Substitutions in a minibinder against a Nitrososphaera CDC48 ATPase

The target is a CDC48-subfamily AAA ATPase from Nitrososphaera, possibly just one domain of it. The site combines several loops with strand residues and a helical patch, and the binder is a 75-residue miniprotein.

Target sequence: MSENRISRRVVESYGRNKEQKLAFLEDSDIQLLGLNQQQQDCLVITGKRKASAWAYSMRYSNNSSQNGIGLDAAMRNIADVSIGDTVVIEKVTPLAGERVILKPVEEIIPGISARVMEYVPFAIKDNPLAVGERIWYSFDGTTFVFDVADVQPKNASAIVVSKNTKFAVG

Starting binder: MSEEEIEEFKKEIRAVLKQIKEDGIPLNRAKILIEQFLYEKAEEYGVSYEEVENILKEVLEEDSEFAQYREDWKN

Computed backbone of the complex, before any changes:
Amino acid sequence: MSENRISRRVVESYGRNKEQKLAFLEDSDIQLLGLNQQQQDCLVITGKRKASAWAYSMRYSNNSSQNGIGLDAAMRNIADVSIGDTVVIEKVTPLAGERVILKPVEEIIPGISARVMEYVPFAIKDNPLAVGERIWYSFDGTTFVFDVADVQPKNASAIVVSKNTKFAVG
Amino acid sequence: MSEEEIEEFKKEIRAVLKQIKEDGIPLNRAKILIEQFLYEKAEEYGVSYEEVENILKEVLEEDSEFAQYREDWKN
Repeated sequence: MSENRISRRVVESYGRNKEQKLAFLEDSDIQLLGLNQQQQDCLVITGKRKASAWAYSMRYSNNSSQNGIGLDAAMRNIADVSIGDTVVIEKVTPLAGERVILKPVEEIIPGISARVMEYVPFAIKDNPLAVGERIWYSFDGTTFVFDVADVQPKNASAIVVSKNTKFAVG
Repeated sequence: MSEEEIEEFKKEIRAVLKQIKEDGIPLNRAKILIEQFLYEKAEEYGVSYEEVENILKEVLEEDSEFAQYREDWKN
């Protein structure tokens, strides 16, 4: 029996691939969610905030836990969770991202906003992104924080960011 | 890393590569998984990513079974 949505405890995932958003699941959960390891299937992970990640089996990871979802420190920060917290996990087929509308968490000078929007797509290229997710981007010694307010195509639970994905402040 | 740690790590590398190959993981996704594995081991052994990466390269050159992965790690 396949389920689209489950709850799992957050466990440690050591070693961080700074270019990729990854989440690791036990093989039983891979099967339960109907994830395909020959395709790069996506999860939307809901803690205090939403996060999105590529799903992989724990069999390829040095993760010692078998009863949870493996998230590294960066992913735990995105979802605003700690090890031992419970998250809701949903399999999502992401669409090619056409547009992303970001809302600054704190007010930003418009000229700086335009420059930041030029670089943000490259920082998260080839990764999933979901509405409600938070993005930290550091430029010239300053860290900018944005919430994903909306994405296109409409009704996408998650999109994949590419060099062709247009970012705007809304 | 000691010689003993390196030989044990090489066994772990071979096991992970074999699992990835047997599961039919496409090369572009395999690279991501192998990189993640290396980051995990670098942290575990307390060494640089470059050090564990060089040991992976040694395994790839030693074992023709994993020749398909060599291109992504050529210097």

At the start, the binder's first helix and the following loop lie against target R59, Y60, Q37 and Q38. Its second helix crosses target L22, F24 and Y56 and reaches Y14, S61 and N62. All structures and effects on binding here are computed, with nothing measured. Each variant is made from and compared with the reference, the best design up to that point.

The first variant changes E to S at position 35, and predicted affinity is lower, with no reliable bound arrangement. Binder E35 has no consistent target contact, so the interface doesn't explain this. Serine's weaker preference for helices may matter. The starting design remains the reference.

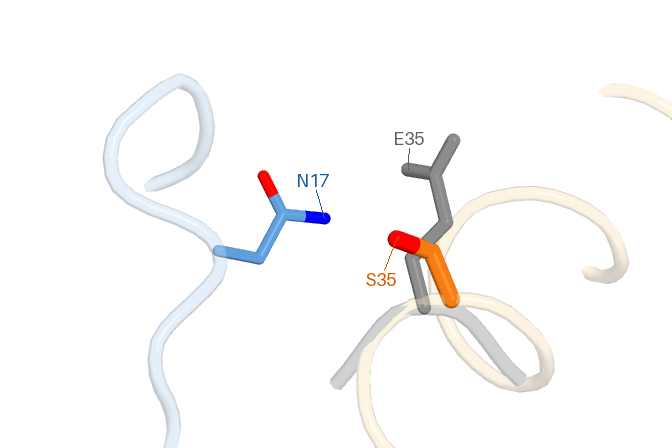
E to S at position 35 near target N17, with the old side chain gray, the new one orange and the target blue. These views use one predicted model apiece and draw its polar contacts as dashes; the description keeps to bonds found in a majority of the models.

With E to K at position 35 and Q to N at position 36, predicted affinity is about the same. Binder K35 gains a salt bridge to target E19. The shorter N36 keeps target L22 and meets N17, but gives up F24 and the hydrogen bond to the backbone of Y14. Gains and losses may cancel, and neither substitution is kept.

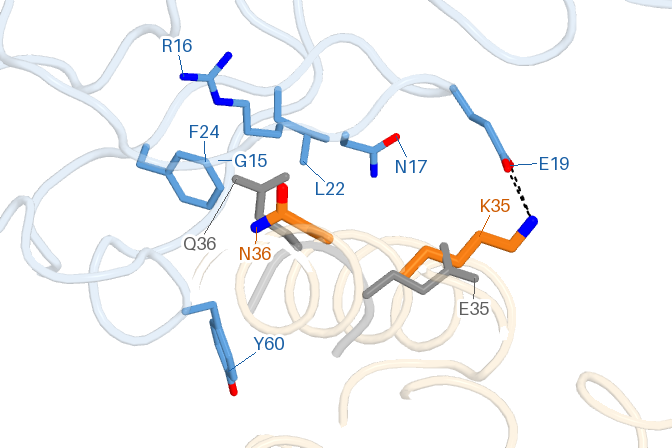
Q to N at position 36 and E to K at position 35, with target R16, N17, E19, L22 and F24.

Changing Q to D at position 19 and P to L at position 26 also leaves predicted affinity essentially unchanged. Binder Q19 rests against target R59 and Y60, while D19 forms a salt bridge to R59 and still touches Y60. In the binder's loop, L26 only grazes target Q38, which proline lay against. The new charge pair brings no net benefit in this combination, so the reference stays.

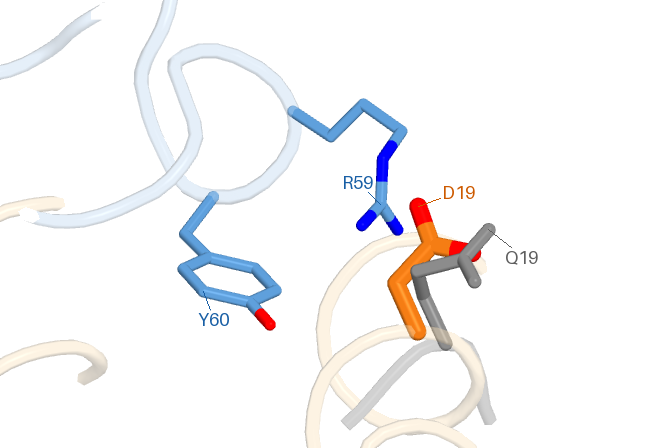
Q to D at position 19, with target R59 and Y60.

K to I at position 41 together with E to Y at position 43 gives higher predicted affinity. The partners are the same as before, target N62 for position 41 and target Y14 for position 43. Binder F37 also comes against target S61, while binder E40 slips off Y14. An aromatic ring plausibly suits Y14 better than a carboxylate does, though either substitution could be responsible. Both enter the reference.

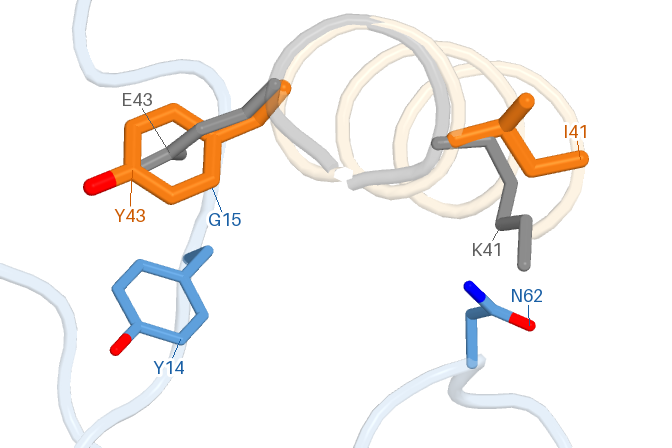
E to Y at position 43 and K to I at position 41, with target Y14, G15 and N62.

Next come I to V at position 25 and L to K at position 33. Predicted affinity is far lower, and the binder can't be placed with any certainty. In the reference, I25 touches target Q37 and Y60, and L33 sits among target F24, Y56 and Y60. Burying a charge among those rings is probably costly, but the shorter valine may contribute too. Both are dropped.

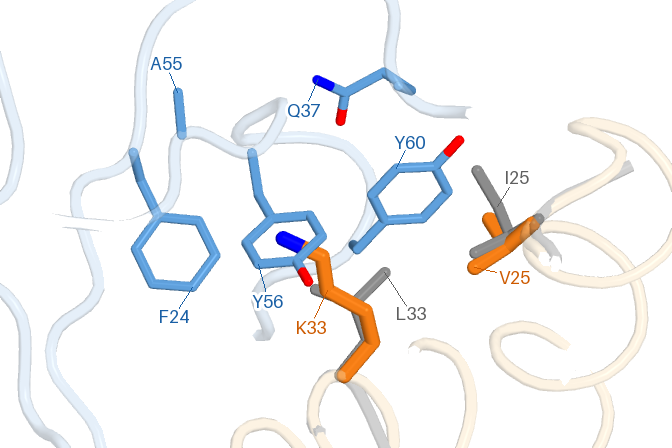
L to K at position 33 and I to V at position 25, overlaid on the earlier design's pose, with target F24, Q37, Y56 and Y60.

G to N at position 24 makes no real difference to predicted affinity. Both residues merely brush target Q38 from the binder's loop. Asparagine can adopt many of the turn conformations that glycine does, which may explain the tolerance. The reference keeps glycine.

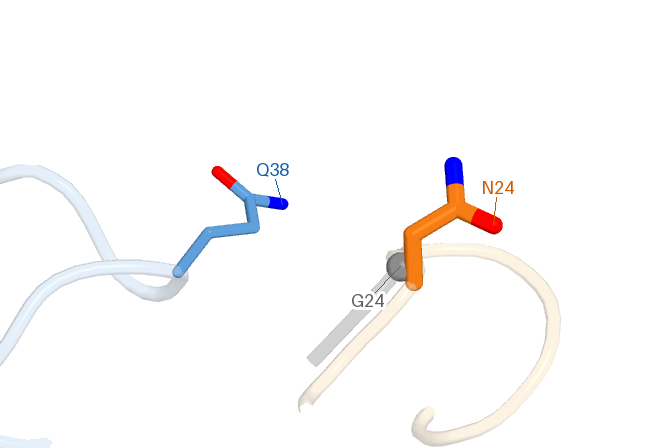
G to N at position 24, with target Q38.

For Q to H at position 36 with E to D at position 65, predicted affinity is again level. Binder H36 covers target G15, L22 and F24 as glutamine does, but lacks its hydrogen bond to the Y14 backbone, so that bond appears dispensable here. Neither residue at position 65 has a lasting target contact. The pair is not retained.

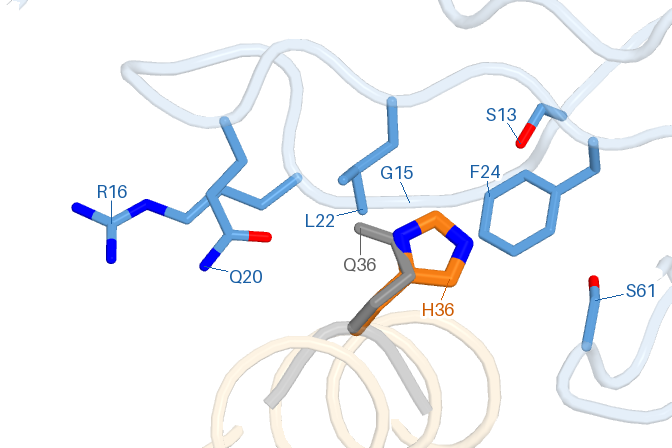
Q to H at position 36, with target G15, L22 and F24 among its neighbors.

Shortening E to D at position 40 results in lower predicted affinity. Binder D40 still hydrogen bonds to target S61 and the backbone of N62, but no longer lies against those residues as glutamate does. Since charge and hydrogen bonds survive, the extra methylene seems to matter for a close fit. E40 stays.

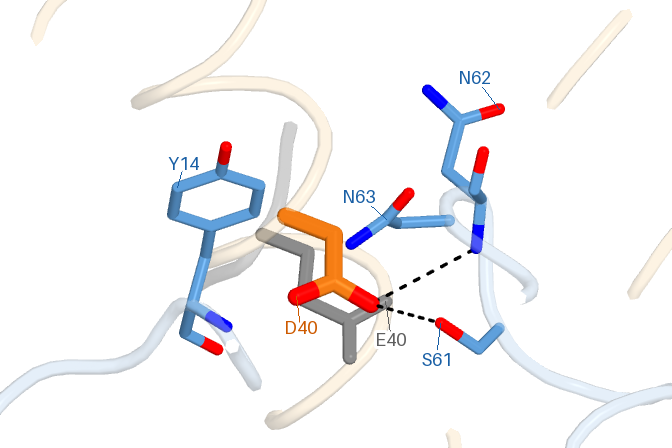
E to D at position 40, with target Y14, S61, N62 and N63.

When G to T at position 24 is combined with Q to L at position 36, predicted affinity is much lower. Binder T24 still hardly reaches target Q38. L36 keeps target L22 and F24 but loses G15 and the Y14 backbone bond, and binder D23 loses its backbone bond to Q38. Histidine managed without the Y14 bond, so that loss alone is an unlikely cause. Branched threonine may strain the loop, or leucine may suit the nearby polar backbone poorly. Neither is kept.

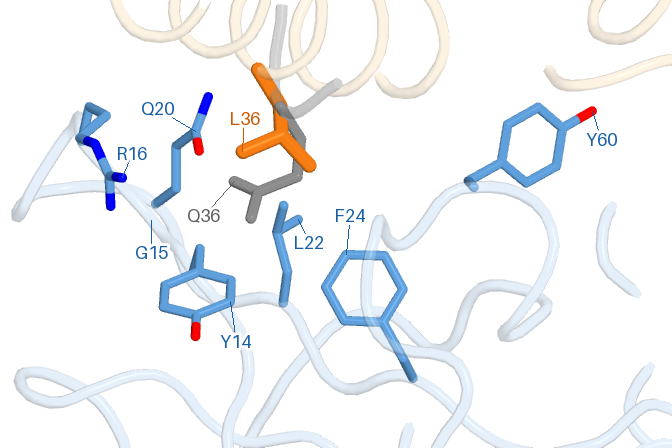
Q to L at position 36, with target Y14, G15, L22 and F24.

I to H at position 32 yields far lower predicted affinity on its own. Binder I32 touches target Q20 and L22, whereas histidine leaves L22 and meets D126. Contacts shift elsewhere too, with binder V16 and D23 no longer resting on target Y60. The polar ring seems to replace a useful aliphatic contact and unsettle the wider fit, so I32 remains.

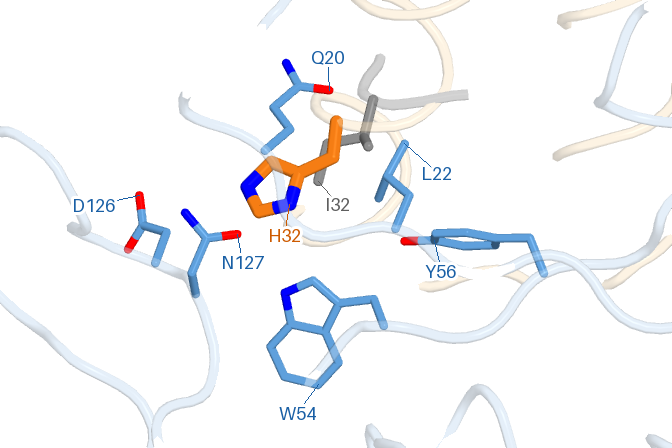
I to H at position 32, with target Q20, L22, Y56 and D126.

The variant with D to H at position 23 and Y to M at position 43 has much lower predicted affinity and no dependable binding geometry. Binder D23 normally forms a salt bridge with target R59, hydrogen bonds to Y60 and bonds through its backbone to Q38. Histidine lacks the negative charge, while methionine removes the ring facing target Y14. Either could hurt, and both are discarded.

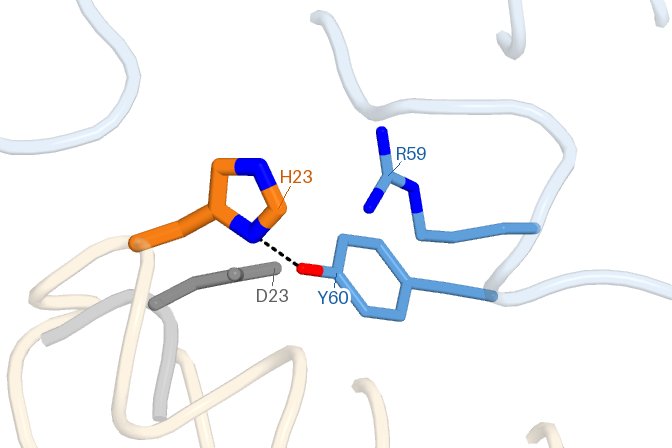
D to H at position 23, with target R59 and Y60.

Predicted affinity with Q to R at position 19 is higher. Binder R19 keeps glutamine's contacts with target R59 and Y60 and adds a hydrogen bond to the R59 backbone. Arginine next to arginine may look unfavorable, but the long side chain can donate to a backbone carbonyl, and binder D23 may offset the charge. R19 joins the reference.

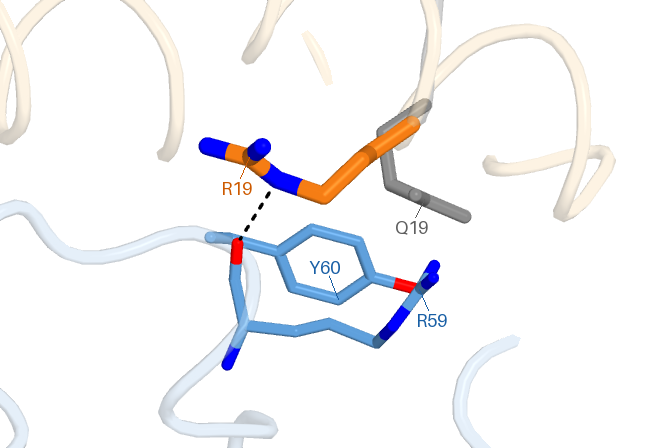
Q to R at position 19, with target R59 and Y60.

D to E at position 23 leaves predicted affinity far lower, with the binder's placement uncertain. The charge is unchanged, so the likely problem is reach. Aspartate appears to be just the length to engage target R59 and Y60 while the binder backbone meets target Q38. D23 stays.

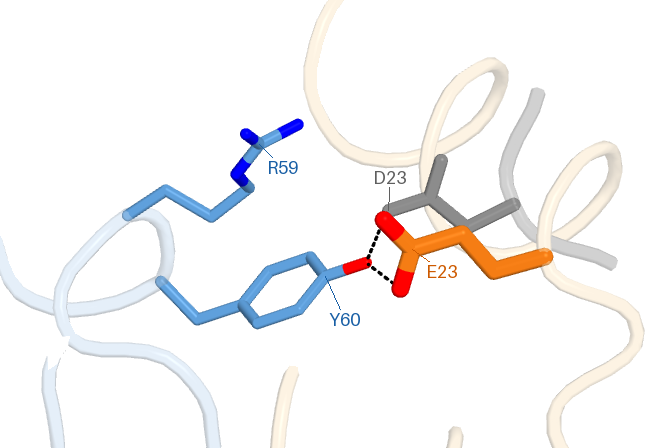
D to E at position 23, with target R59 and Y60.

Pairing R to E at position 19 with R to K at position 29 gives lower predicted affinity. Binder E19 trades the backbone bond to target R59 for a salt bridge. Binder R29 hydrogen bonds to target Y56 and the backbones of Q37 and Q39, whereas lysine keeps the Q39 bond and simply rests against Y56. Arginine's broad, branched tip probably serves these acceptors better, though the two effects can't be separated. Both arginines remain.

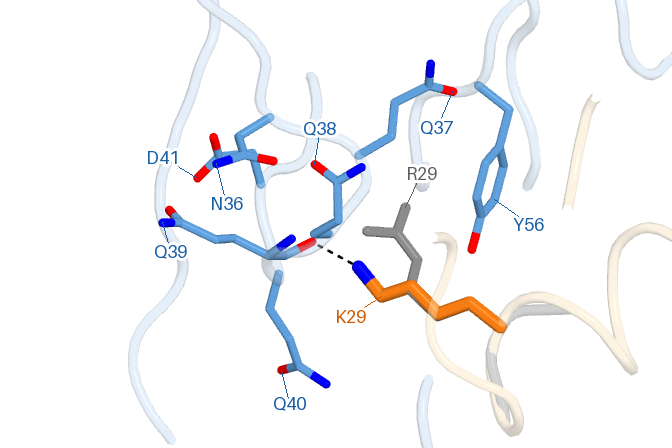
R to K at position 29, with target Q37, Q38, Q39, Q40 and Y56.

With Y to W at position 43, predicted affinity is lower. Both rings lie against target Y14, so the contacts offer no clear explanation. The bulkier indole may fit less well, and the reference keeps tyrosine.

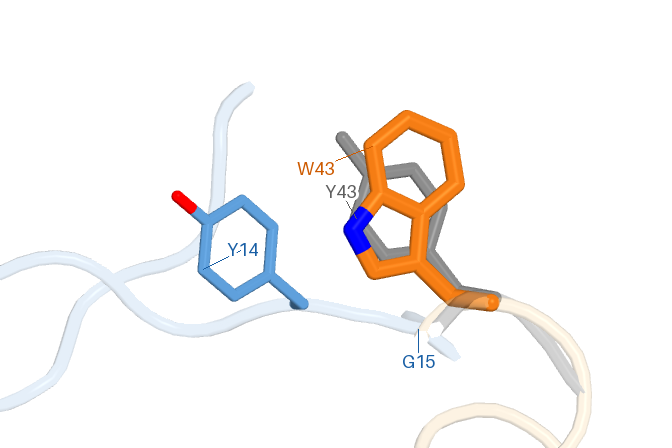
Y to W at position 43, with target Y14 and G15.

Q to E at position 36 plus E to I at position 40 makes predicted affinity much lower, and no trustworthy complex emerges. Binder E36 would bring a charge beside target L22 and F24, while I40 cannot supply glutamate's hydrogen bonds to target S61 and N62. Both are plausible causes, and neither substitution is retained.

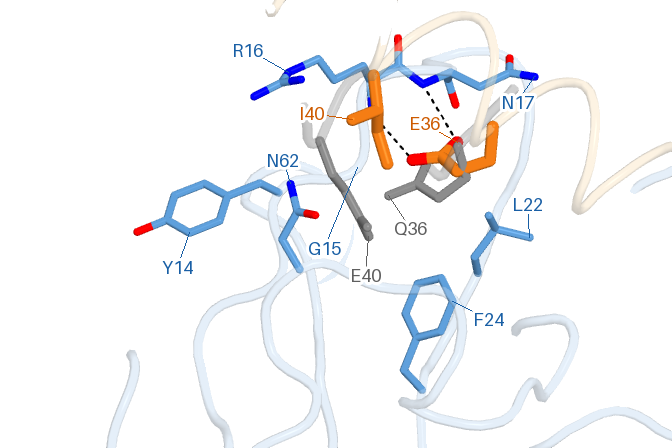
Q to E at position 36 and E to I at position 40, with target Y14, L22, F24 and N62.

For L to A at position 33 with Y to S at position 39, predicted affinity is higher. Binder A33 still touches target Y56 and Y60, and S39 still touches target R16. Binder E22 gains a salt bridge to target R59, and binder R29 gains a hydrogen bond to target Q40 and another from its backbone to Y56. Smaller side chains may let the helix settle closer, though the credit belongs to the pair. Both are kept.

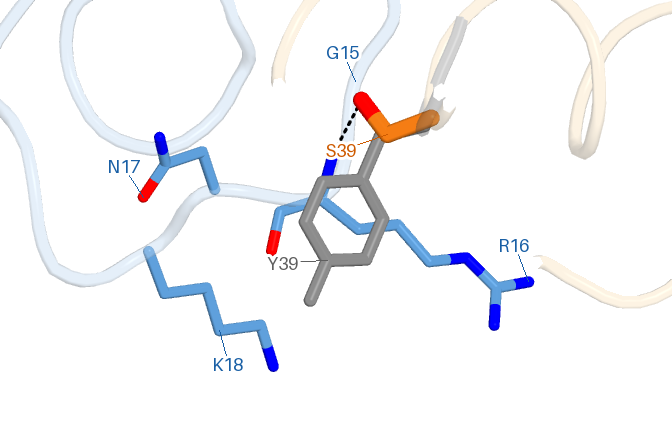
Y to S at position 39, with target G15, R16, N17 and K18.

That variant is the best overall. It carries R19, A33, S39, I41 and Y43, with a confidently modelled interface and far higher predicted affinity than the starting design.

Final binder: MSEEEIEEFKKEIRAVLKRIKEDGIPLNRAKIAIEQFLSEIAYEYGVSYEEVENILKEVLEEDSEFAQYREDWKN

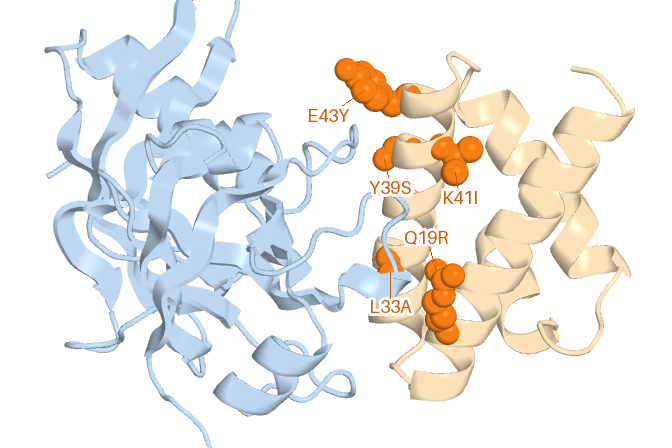
The final complex, with the target pale blue, the binder pale orange and the side chains that differ from the start as orange spheres.

The predictions favor a binder that surrounds target Y60 with nonpolar residues, here V16, I20, I25 and A33, and meets target R59 with a short aspartate at position 23 and arginine at 19. They also favor arginine at 29 for the target's Q37 to Q40 loop, isoleucine at 32 against target L22, and full-length glutamate at 40 for target S61 and N62. Position 36 appears to accept neutral polar residues. Tyrosine at 43, facing target Y14, is favored alongside isoleucine at 41, and small residues at 33 and 39 are favored as a pair.

The predictions argue against glutamate at 23, histidine at 32, serine at 35, aspartate at 40 and tryptophan at 43. Charges at 33 or 36, leucine at 36 and lysine at 29 are also suspect, though each appears only in combination. Throughout, side-chain length and fit seem to count for more than simply adding an opposite charge.